# An antibody Fv against a halobacterial AsnC family regulator

The target, an AsnC family transcriptional regulator from Halobacteria, possibly a single domain of it: MVEAYVMITAAAGTARTVAETISELDEVSRARIIAGEFDIIAEVEAASNQELLSVVTEDIQSIENVGHTRTCIVLE

The starting Fv, numbered sequentially along each chain: VH: QVQLVQSGAEVKKPGSSVKVSCKASGYIFRYAKTHWVRQAPGQGLEWIGYIRPHKGKIEYNQKFKDKATITADESTNTAYMELSSLRSEDTAVYYCARLRKNESYWGQGTLVTVSS VL: DIQMTQSPSTLSASVGDRVTITCSASSSVSYLHWYQQKPGKAPKLLIYTTSNLASGVPARFSGSGSGTEFTLTISSLQPDDFATYYCHQNRDGKDTFGQGTKVEVK

This is the structural model for those sequences.
Amino acid sequence: MVEAYVMITAAAGTARTVAETISELDEVSRARIIAGEFDIIAEVEAASNQELLSVVTEDIQSIENVGHTRTCIVLE
Amino acid sequence: QVQLVQSGAEVKKPGSSVKVSCKASGYIFRYAKTHWVRQAPGQGLEWIGYIRPHKGKIEYNQKFKDKATITADESTNTAYMELSSLRSEDTAVYYCARLRKNESYWGQGTLVTVSS
Amino acid sequence: DIQMTQSPSTLSASVGDRVTITCSASSSVSYLHWYQQKPGKAPKLLIYTTSNLASGVPARFSGSGSGTEFTLTISSLQPDDFATYYCHQNRDGKDTFGQGTKVEVK
Repeated sequence: MVEAYVMITAAAGTARTVAETISELDEVSRARIIAGEFDIIAEVEAASNQELLSVVTEDIQSIENVGHTRTCIVLE
Repeated sequence: QVQLVQSGAEVKKPGSSVKVSCKASGYIFRYAKTHWVRQAPGQGLEWIGYIRPHKGKIEYNQKFKDKATITADESTNTAYMELSSLRSEDTAVYYCARLRKNESYWGQGTLVTVSS
Repeated sequence: DIQMTQSPSTLSASVGDRVTITCSASSSVSYLHWYQQKPGKAPKLLIYTTSNLASGVPARFSGSGSGTEFTLTISSLQPDDFATYYCHQNRDGKDTFGQGTKVEVK
């Protein structure tokens, strides 16, 4: 299993809707609105690095109003 | 509230096919995986596959790759599983399910009986 | 594909007993889940990610293990706990269930 925090930017005024949509992905255990450079932080668990990459690039990044993502893989 | 409602029981002859439906409500269907799991009488659970409608992602248990076809209709929030070339060994209760890391939701099950 | 083998297949126990069920994987998995199923009902999630209790699951249930060997423990069996238990893993997005362990009245 691979655990990651994915930081996400969202189009202005859309952070709540984007966070709710991200939360519906089965690989996402939690998505929270945050303040700072990014608008949302998502806790992601995937069975492999390949699945994690797929969730981020194919599922999260394709959600309407998602801008940039940054993935931080959990080491411990 | 999350709910998965399946189509009713089916009695089929060997060699025919059956299509089981699973209507989802209470969540955003297109982003979730809908799993299919079967349970033959007196036997354990056997995973068949899943579909995530977003980007059309589908995975199959290799055992069922030539037996089952999983599809979804986002306009009705309904997943489907079609079983082809039915044999008596395919007699089972078939469940659809949403299997999240910390919670699971299951349909009521659909009994498919294959007999002459 | 990963195969999951549970032991024992059937277990006779009395209320108050400590019950231990094991699940062996054919190759290493990082974690697994446990489900409870009663006759005529769909399975219910008990333990996720090896050791975490699902919502509403009593504290008498616990899980542990790593690699290829995992256990489900019921510290003091209650009448509601007579059921069949399944382990479940989903490495690489493909799911596997164990064959089940039936816990029945002694």

The site was strongly acidic. It ran from a helix bearing T21 and E24 through a loop bearing D26 and E27, and took in E45 on a strand, nearby M1 and A47, and a helical face from E51 to S62. All structures were models, and every effect on binding was predicted from them rather than measured. The best design at any point, initially the starting Fv, served as the reference.

## Around E24 and D26

Introducing heavy-chain Y31→D/R100→K/K101→R and light-chain Y31→W decreased predicted affinity. No reliable pose emerged. In the reference, heavy-chain Y31 lay against target T21, E24, L25 and I63, while R100 hydrogen-bonded to the target backbone and paired with D26. Heavy-chain K101 paired with E45, and light-chain Y31 touched M1. An aspartate beside E24 may have been repelled, but no single substitution could be blamed.

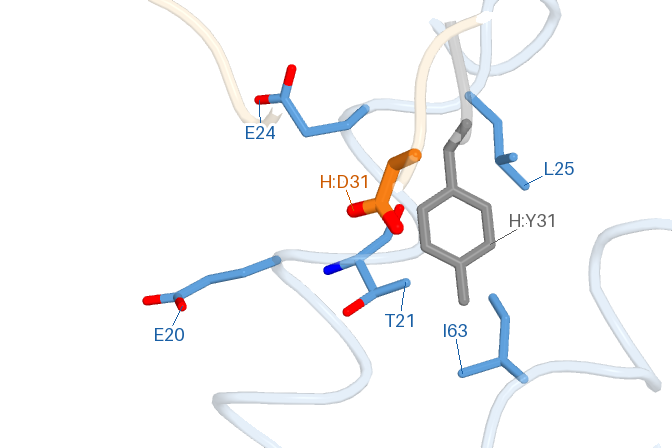
Heavy-chain Y31→D near target T21, E24, L25 and I63, with the old side chain gray, the new one orange and the target blue. Only one of the repeated predictions is pictured each time, with dashes for its possible hydrogen bonds; a bond that most other predictions lack is treated as absent in the text.

For heavy-chain Y31→F/R98→S with light-chain D92→Q, the computed call was worse, again without a trustworthy pose. Phenylalanine kept the ring, and D92 had only grazed the target. Serine, however, could not replace the salt bridges from R98 to target E24 and D26, a plausible but unisolated cause.

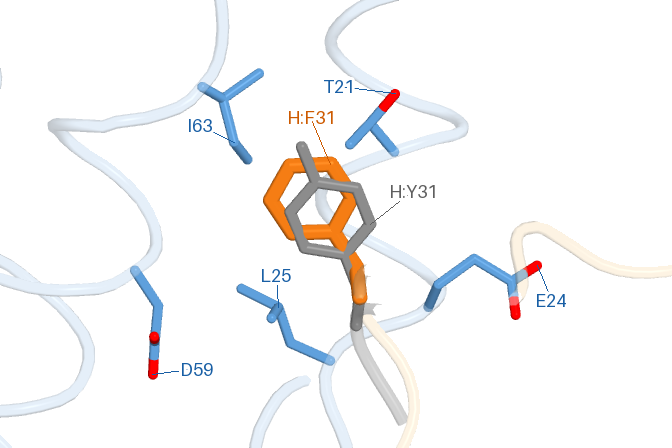
Heavy-chain Y31→F near target T21, E24, L25, D59 and I63.

Heavy-chain K57→G was classed as affinity-lowering in the prediction. The design could not be placed with confidence, and the lysine's faint contact with target S54 did not explain why. Lost positive charge or a looser CDR-H2 may have mattered.

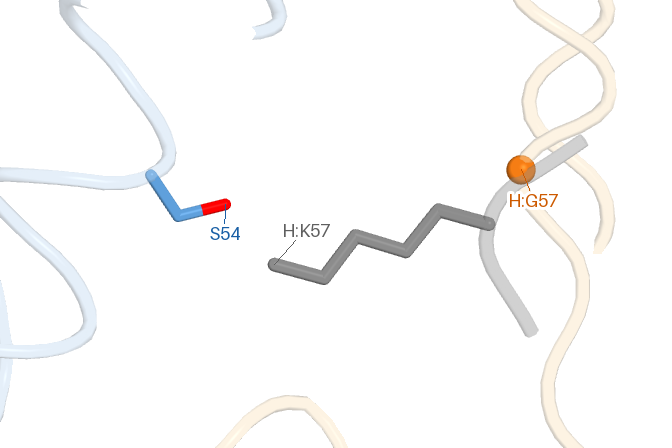
Heavy-chain K57→G near target S54.

With heavy-chain R100→T, binding was expected to weaken, and the pose was uncertain. Besides pairing with D26, the arginine had hydrogen-bonded to the backbone of target S23, L25 and V28. A guanidinium group can serve several carbonyls at once where a helix ends, and threonine presumably lacked both the reach and the donors.

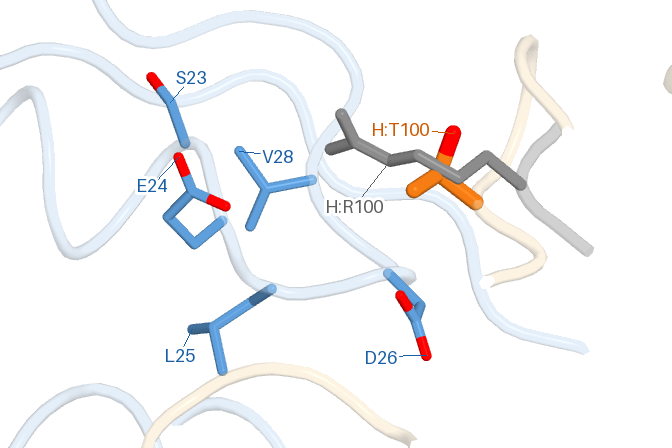
Heavy-chain R100→T near target S23, E24, L25, D26 and V28.

## The D59 helix and the E45 strand

Introducing heavy-chain I28→H/R52→Y/K55→R increased predicted affinity, and this design became the reference. H28 still rested on target E24, without the earlier backbone hydrogen bond. Y52 gave up the salt bridges to E27 and D59, instead lying against D59 and hydrogen-bonding to it. Where K55 had hardly reached the helix, R55 paired with E58 and D59 and bonded to the E58 backbone. The positive charge serving D59 had effectively moved along CDR-H2, though the gain belonged to the substitutions together.

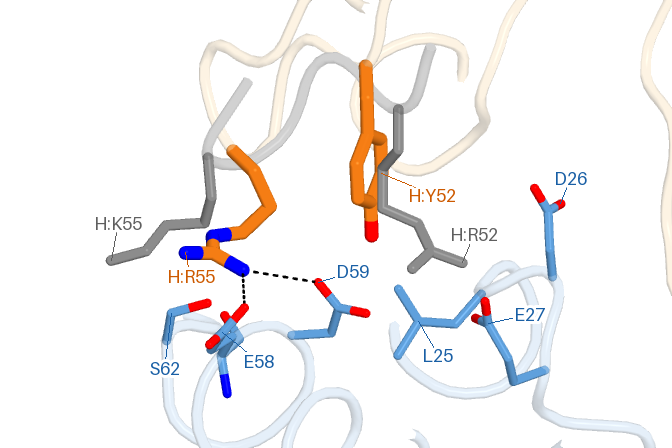
Heavy-chain R52→Y/K55→R near target E27, E58, D59 and S62.

For heavy-chain K101→R, the computed call was no real difference, so the lysine stayed. It had lain against target E27 and E45 and shared a backbone hydrogen bond with D26. Arginine instead touched M1, E45 and A46, forming a salt bridge and a hydrogen bond with E45. The exchange apparently came out even.

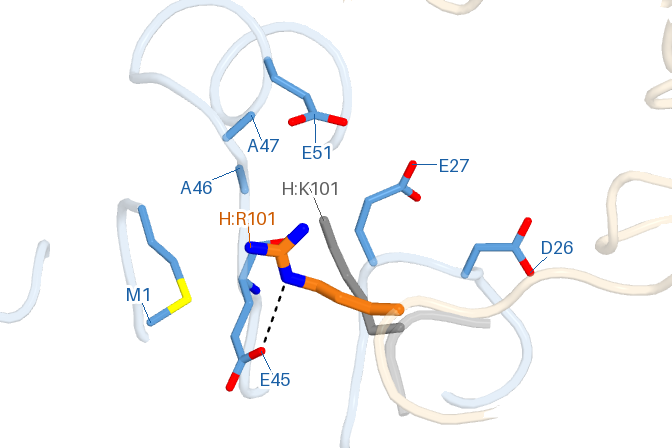
Heavy-chain K101→R near target M1, D26, E27, E45 and A46.

## CDR-H1 and the rim of the site

Heavy-chain Y31→H was predicted to be affinity-lowering. Both rings rested on target T21, so the local contact explained little. Elsewhere, heavy-chain K33 regained a backbone hydrogen bond to D26, but H54 lost its packing against target S62 and I63, and R55 its bond to the E58 backbone. Tyrosine may have helped seat the neighbouring CDR-H2.

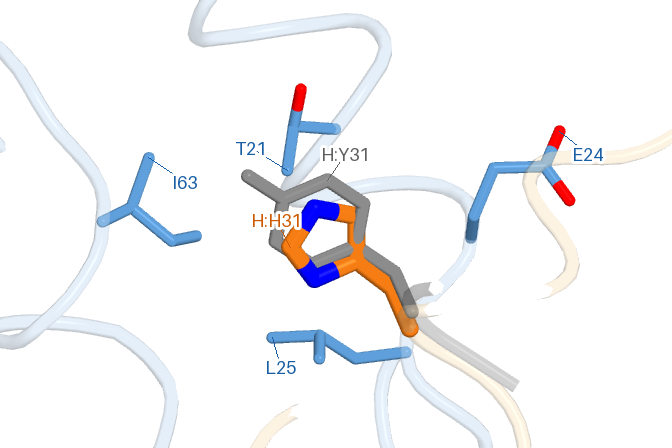
Heavy-chain Y31→H near target T21, E24, L25 and I63.

With heavy-chain H28→P/K101→P and light-chain S30→D, binding was expected to weaken sharply. No dependable pose was found. H28 had touched target E24, S30 had touched A47, and K101 had bonded backbone to backbone with D26. Proline restricts a loop and has no amide hydrogen to donate, while aspartate added negative charge near an acidic surface. Any of these could have contributed.

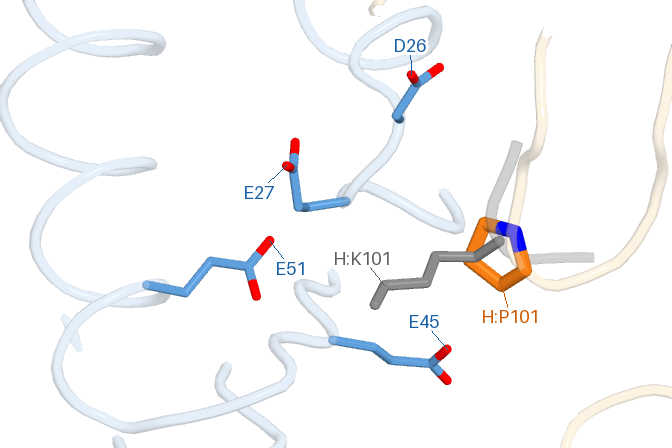
Heavy-chain K101→P near target D26, E27, E45 and E51.

Introducing heavy-chain K33→R raised predicted affinity and gave a new reference. Lysine had paired with target E27 alone. Arginine bridged both D26 and E27, and the backbone hydrogen bond to D26 returned. Since the charge was unchanged, the broader guanidinium group probably fitted the adjacent carboxylates better.

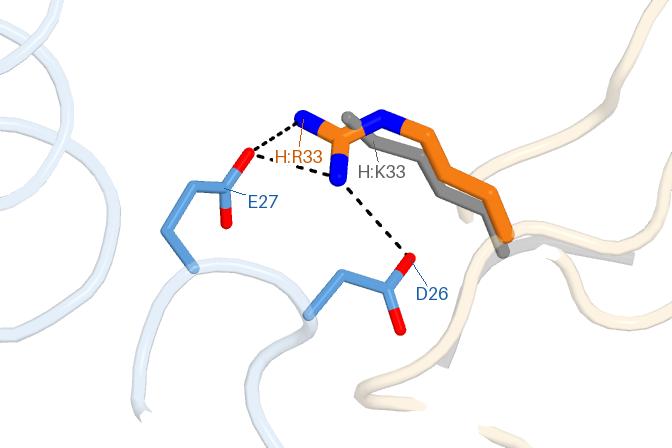
Heavy-chain K33→R near target D26 and E27.

Heavy-chain A32→S drew a computed call of about the same and was not kept. Alanine had only brushed target D26, whereas the serine hydroxyl hydrogen-bonded to it. Heavy-chain H28 and R100 also gained hydrogen bonds to E24, but the salt bridges from R98 to E24 and from R100 to D26 disappeared, perhaps cancelling the benefit.

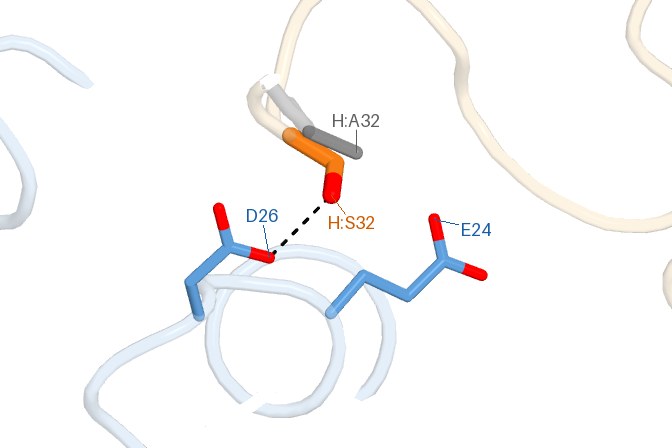
Heavy-chain A32→S near target E24 and D26.

## CDR-L3 and the heavy-chain contacts

Light-chain R91→Y was predicted to be affinity-enhancing and joined the reference. The arginine had found no stable partner, while tyrosine settled against target A47. Even on this acidic target, a ring covering a small nonpolar patch seemed more useful than an unpaired positive charge.

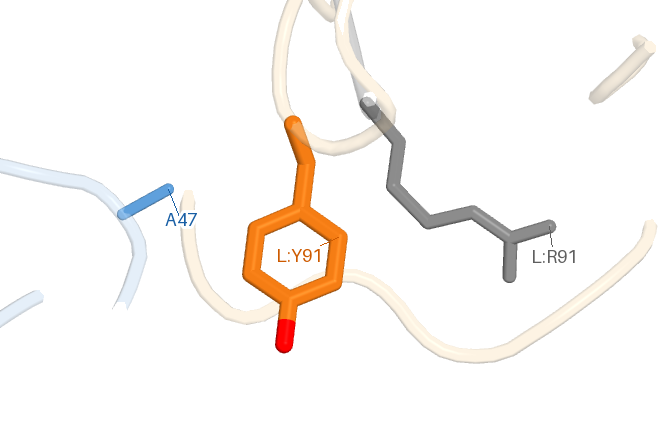
Light-chain R91→Y near target A47.

With heavy-chain R33→Q/Y52→N/R55→F/R100→P, binding was expected to weaken greatly, and the model gave no credible pose. These positions had held target D26 and E27, D59, and the backbone around L25. Stripping out the arginines probably removed much of the electrostatic and hydrogen-bonding complementarity, though the individual costs could not be separated.

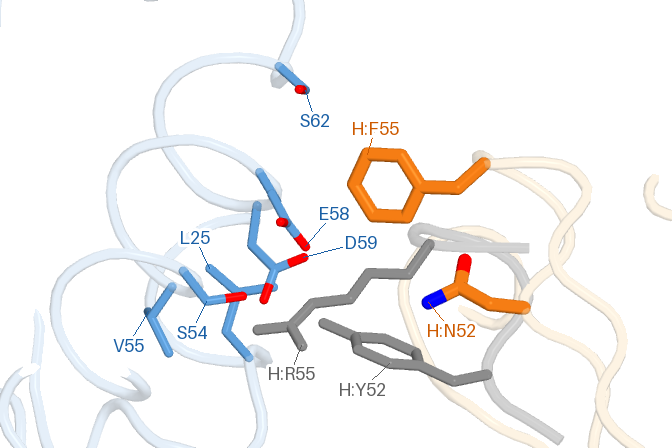
Heavy-chain R55→F/Y52→N near target S54, V55, E58, D59 and S62.

Introducing heavy-chain A32→S into the updated reference left predicted affinity essentially unchanged, and alanine stayed. Serine again bonded to target D26 and heavy-chain H28 to E24, while R98 again lost its E24 salt bridge. It looked like the same even trade.

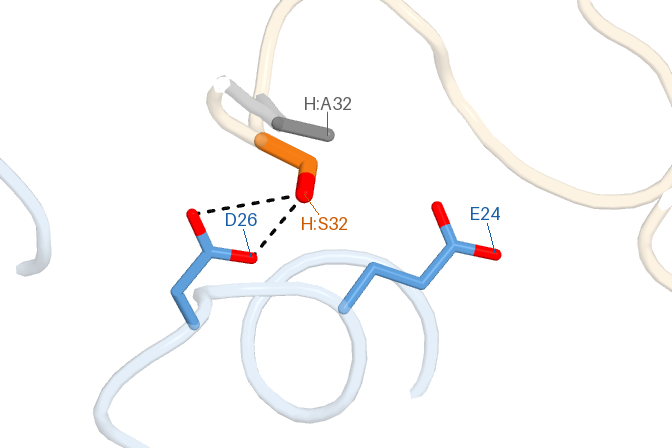
Heavy-chain A32→S near target E24 and D26.

For light-chain D92→N, the computed call was worse. Neither residue held a lasting contact with the target, and heavy-chain H54 and R55 actually gained contacts with I63 and E58. The interface offered no explanation, but removing a negative charge evidently did not guarantee improvement.

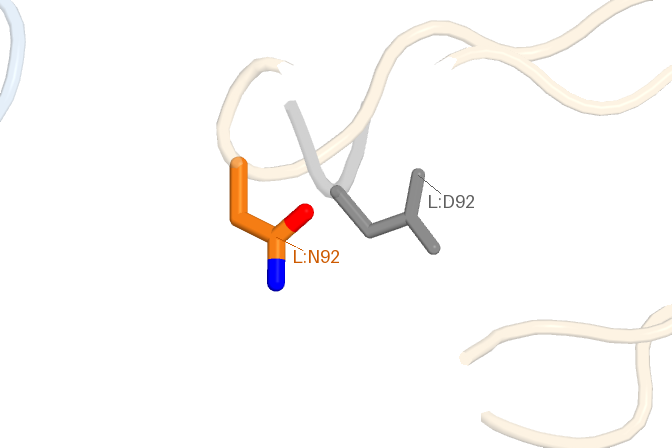
Light-chain D92→N, with no target residue close enough to be drawn.

Heavy-chain A32→S/H54→I/K101→R with light-chain D92→N was predicted to be affinity-enhancing and became the reference. S32 hydrogen-bonded to target D26. I54 kept its packing against D59 but gave up the histidine's hydrogen bonds to D59 and S62. R101 added an E45 salt bridge, packing against M1 and a backbone bond with D26, while N92 still made no stable contact.

Elsewhere, heavy-chain R33 and R55 both reached target E51, although R98 lost its E24 salt bridge and light-chain Y91 left A47. The other substitutions had been neutral or unfavorable singly, but H54→I was never tested alone, so its own effect could not be distinguished from cooperation among them.

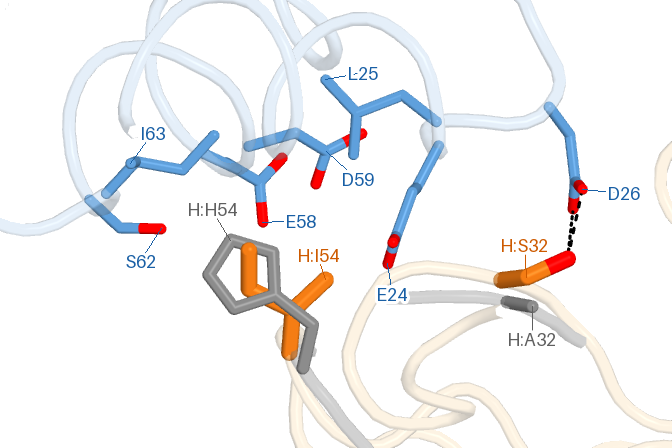
Heavy-chain H54→I/A32→S near target D26, D59, S62 and I63.

## The whole interface

That design was the best overall, with a confidently modelled interface and far better predicted binding than the start. It carried heavy-chain I28→H/A32→S/K33→R/R52→Y/H54→I/K55→R/K101→R and light-chain R91→Y/D92→N.

Its sequence: VH: QVQLVQSGAEVKKPGSSVKVSCKASGYHFRYSRTHWVRQAPGQGLEWIGYIYPIRGKIEYNQKFKDKATITADESTNTAYMELSSLRSEDTAVYYCARLRRNESYWGQGTLVTVSS VL: DIQMTQSPSTLSASVGDRVTITCSASSSVSYLHWYQQKPGKAPKLLIYTTSNLASGVPARFSGSGSGTEFTLTISSLQPDDFATYYCHQNYNGKDTFGQGTKVEVK

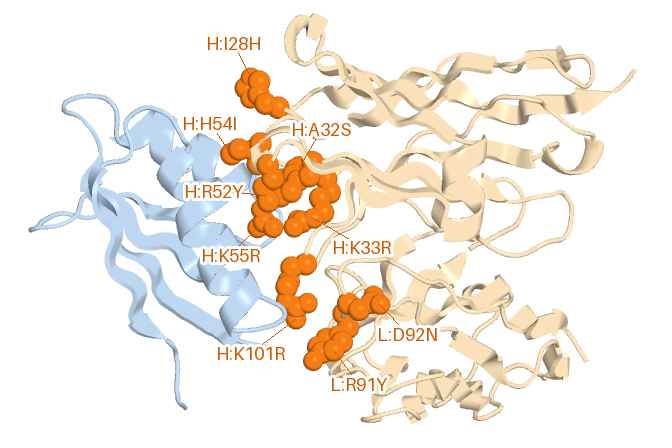
The final complex, with the target pale blue, the binder pale orange and the side chains that differ from the start as orange spheres.

The predictions favored arginines placed where they had partners: heavy-chain R33 against target D26, E27 and E51, R55 against E51 and D59, and R98 and R100 against the backbone around E24. Either lysine or arginine served at heavy-chain 101, beside E45. Tyrosines suited heavy-chain 31, over T21, and light-chain 91, near A47. Heavy-chain Y52 and I54 covered D59, though they were supported only in combinations.

The predictions argued against replacing heavy-chain R100, Y31 or even the peripheral K57. Designs that put prolines in the contact loops, added aspartates at the interface or removed several arginines also fared poorly. Extra hydrogen bonds were no sure gain when they came at the expense of salt bridges.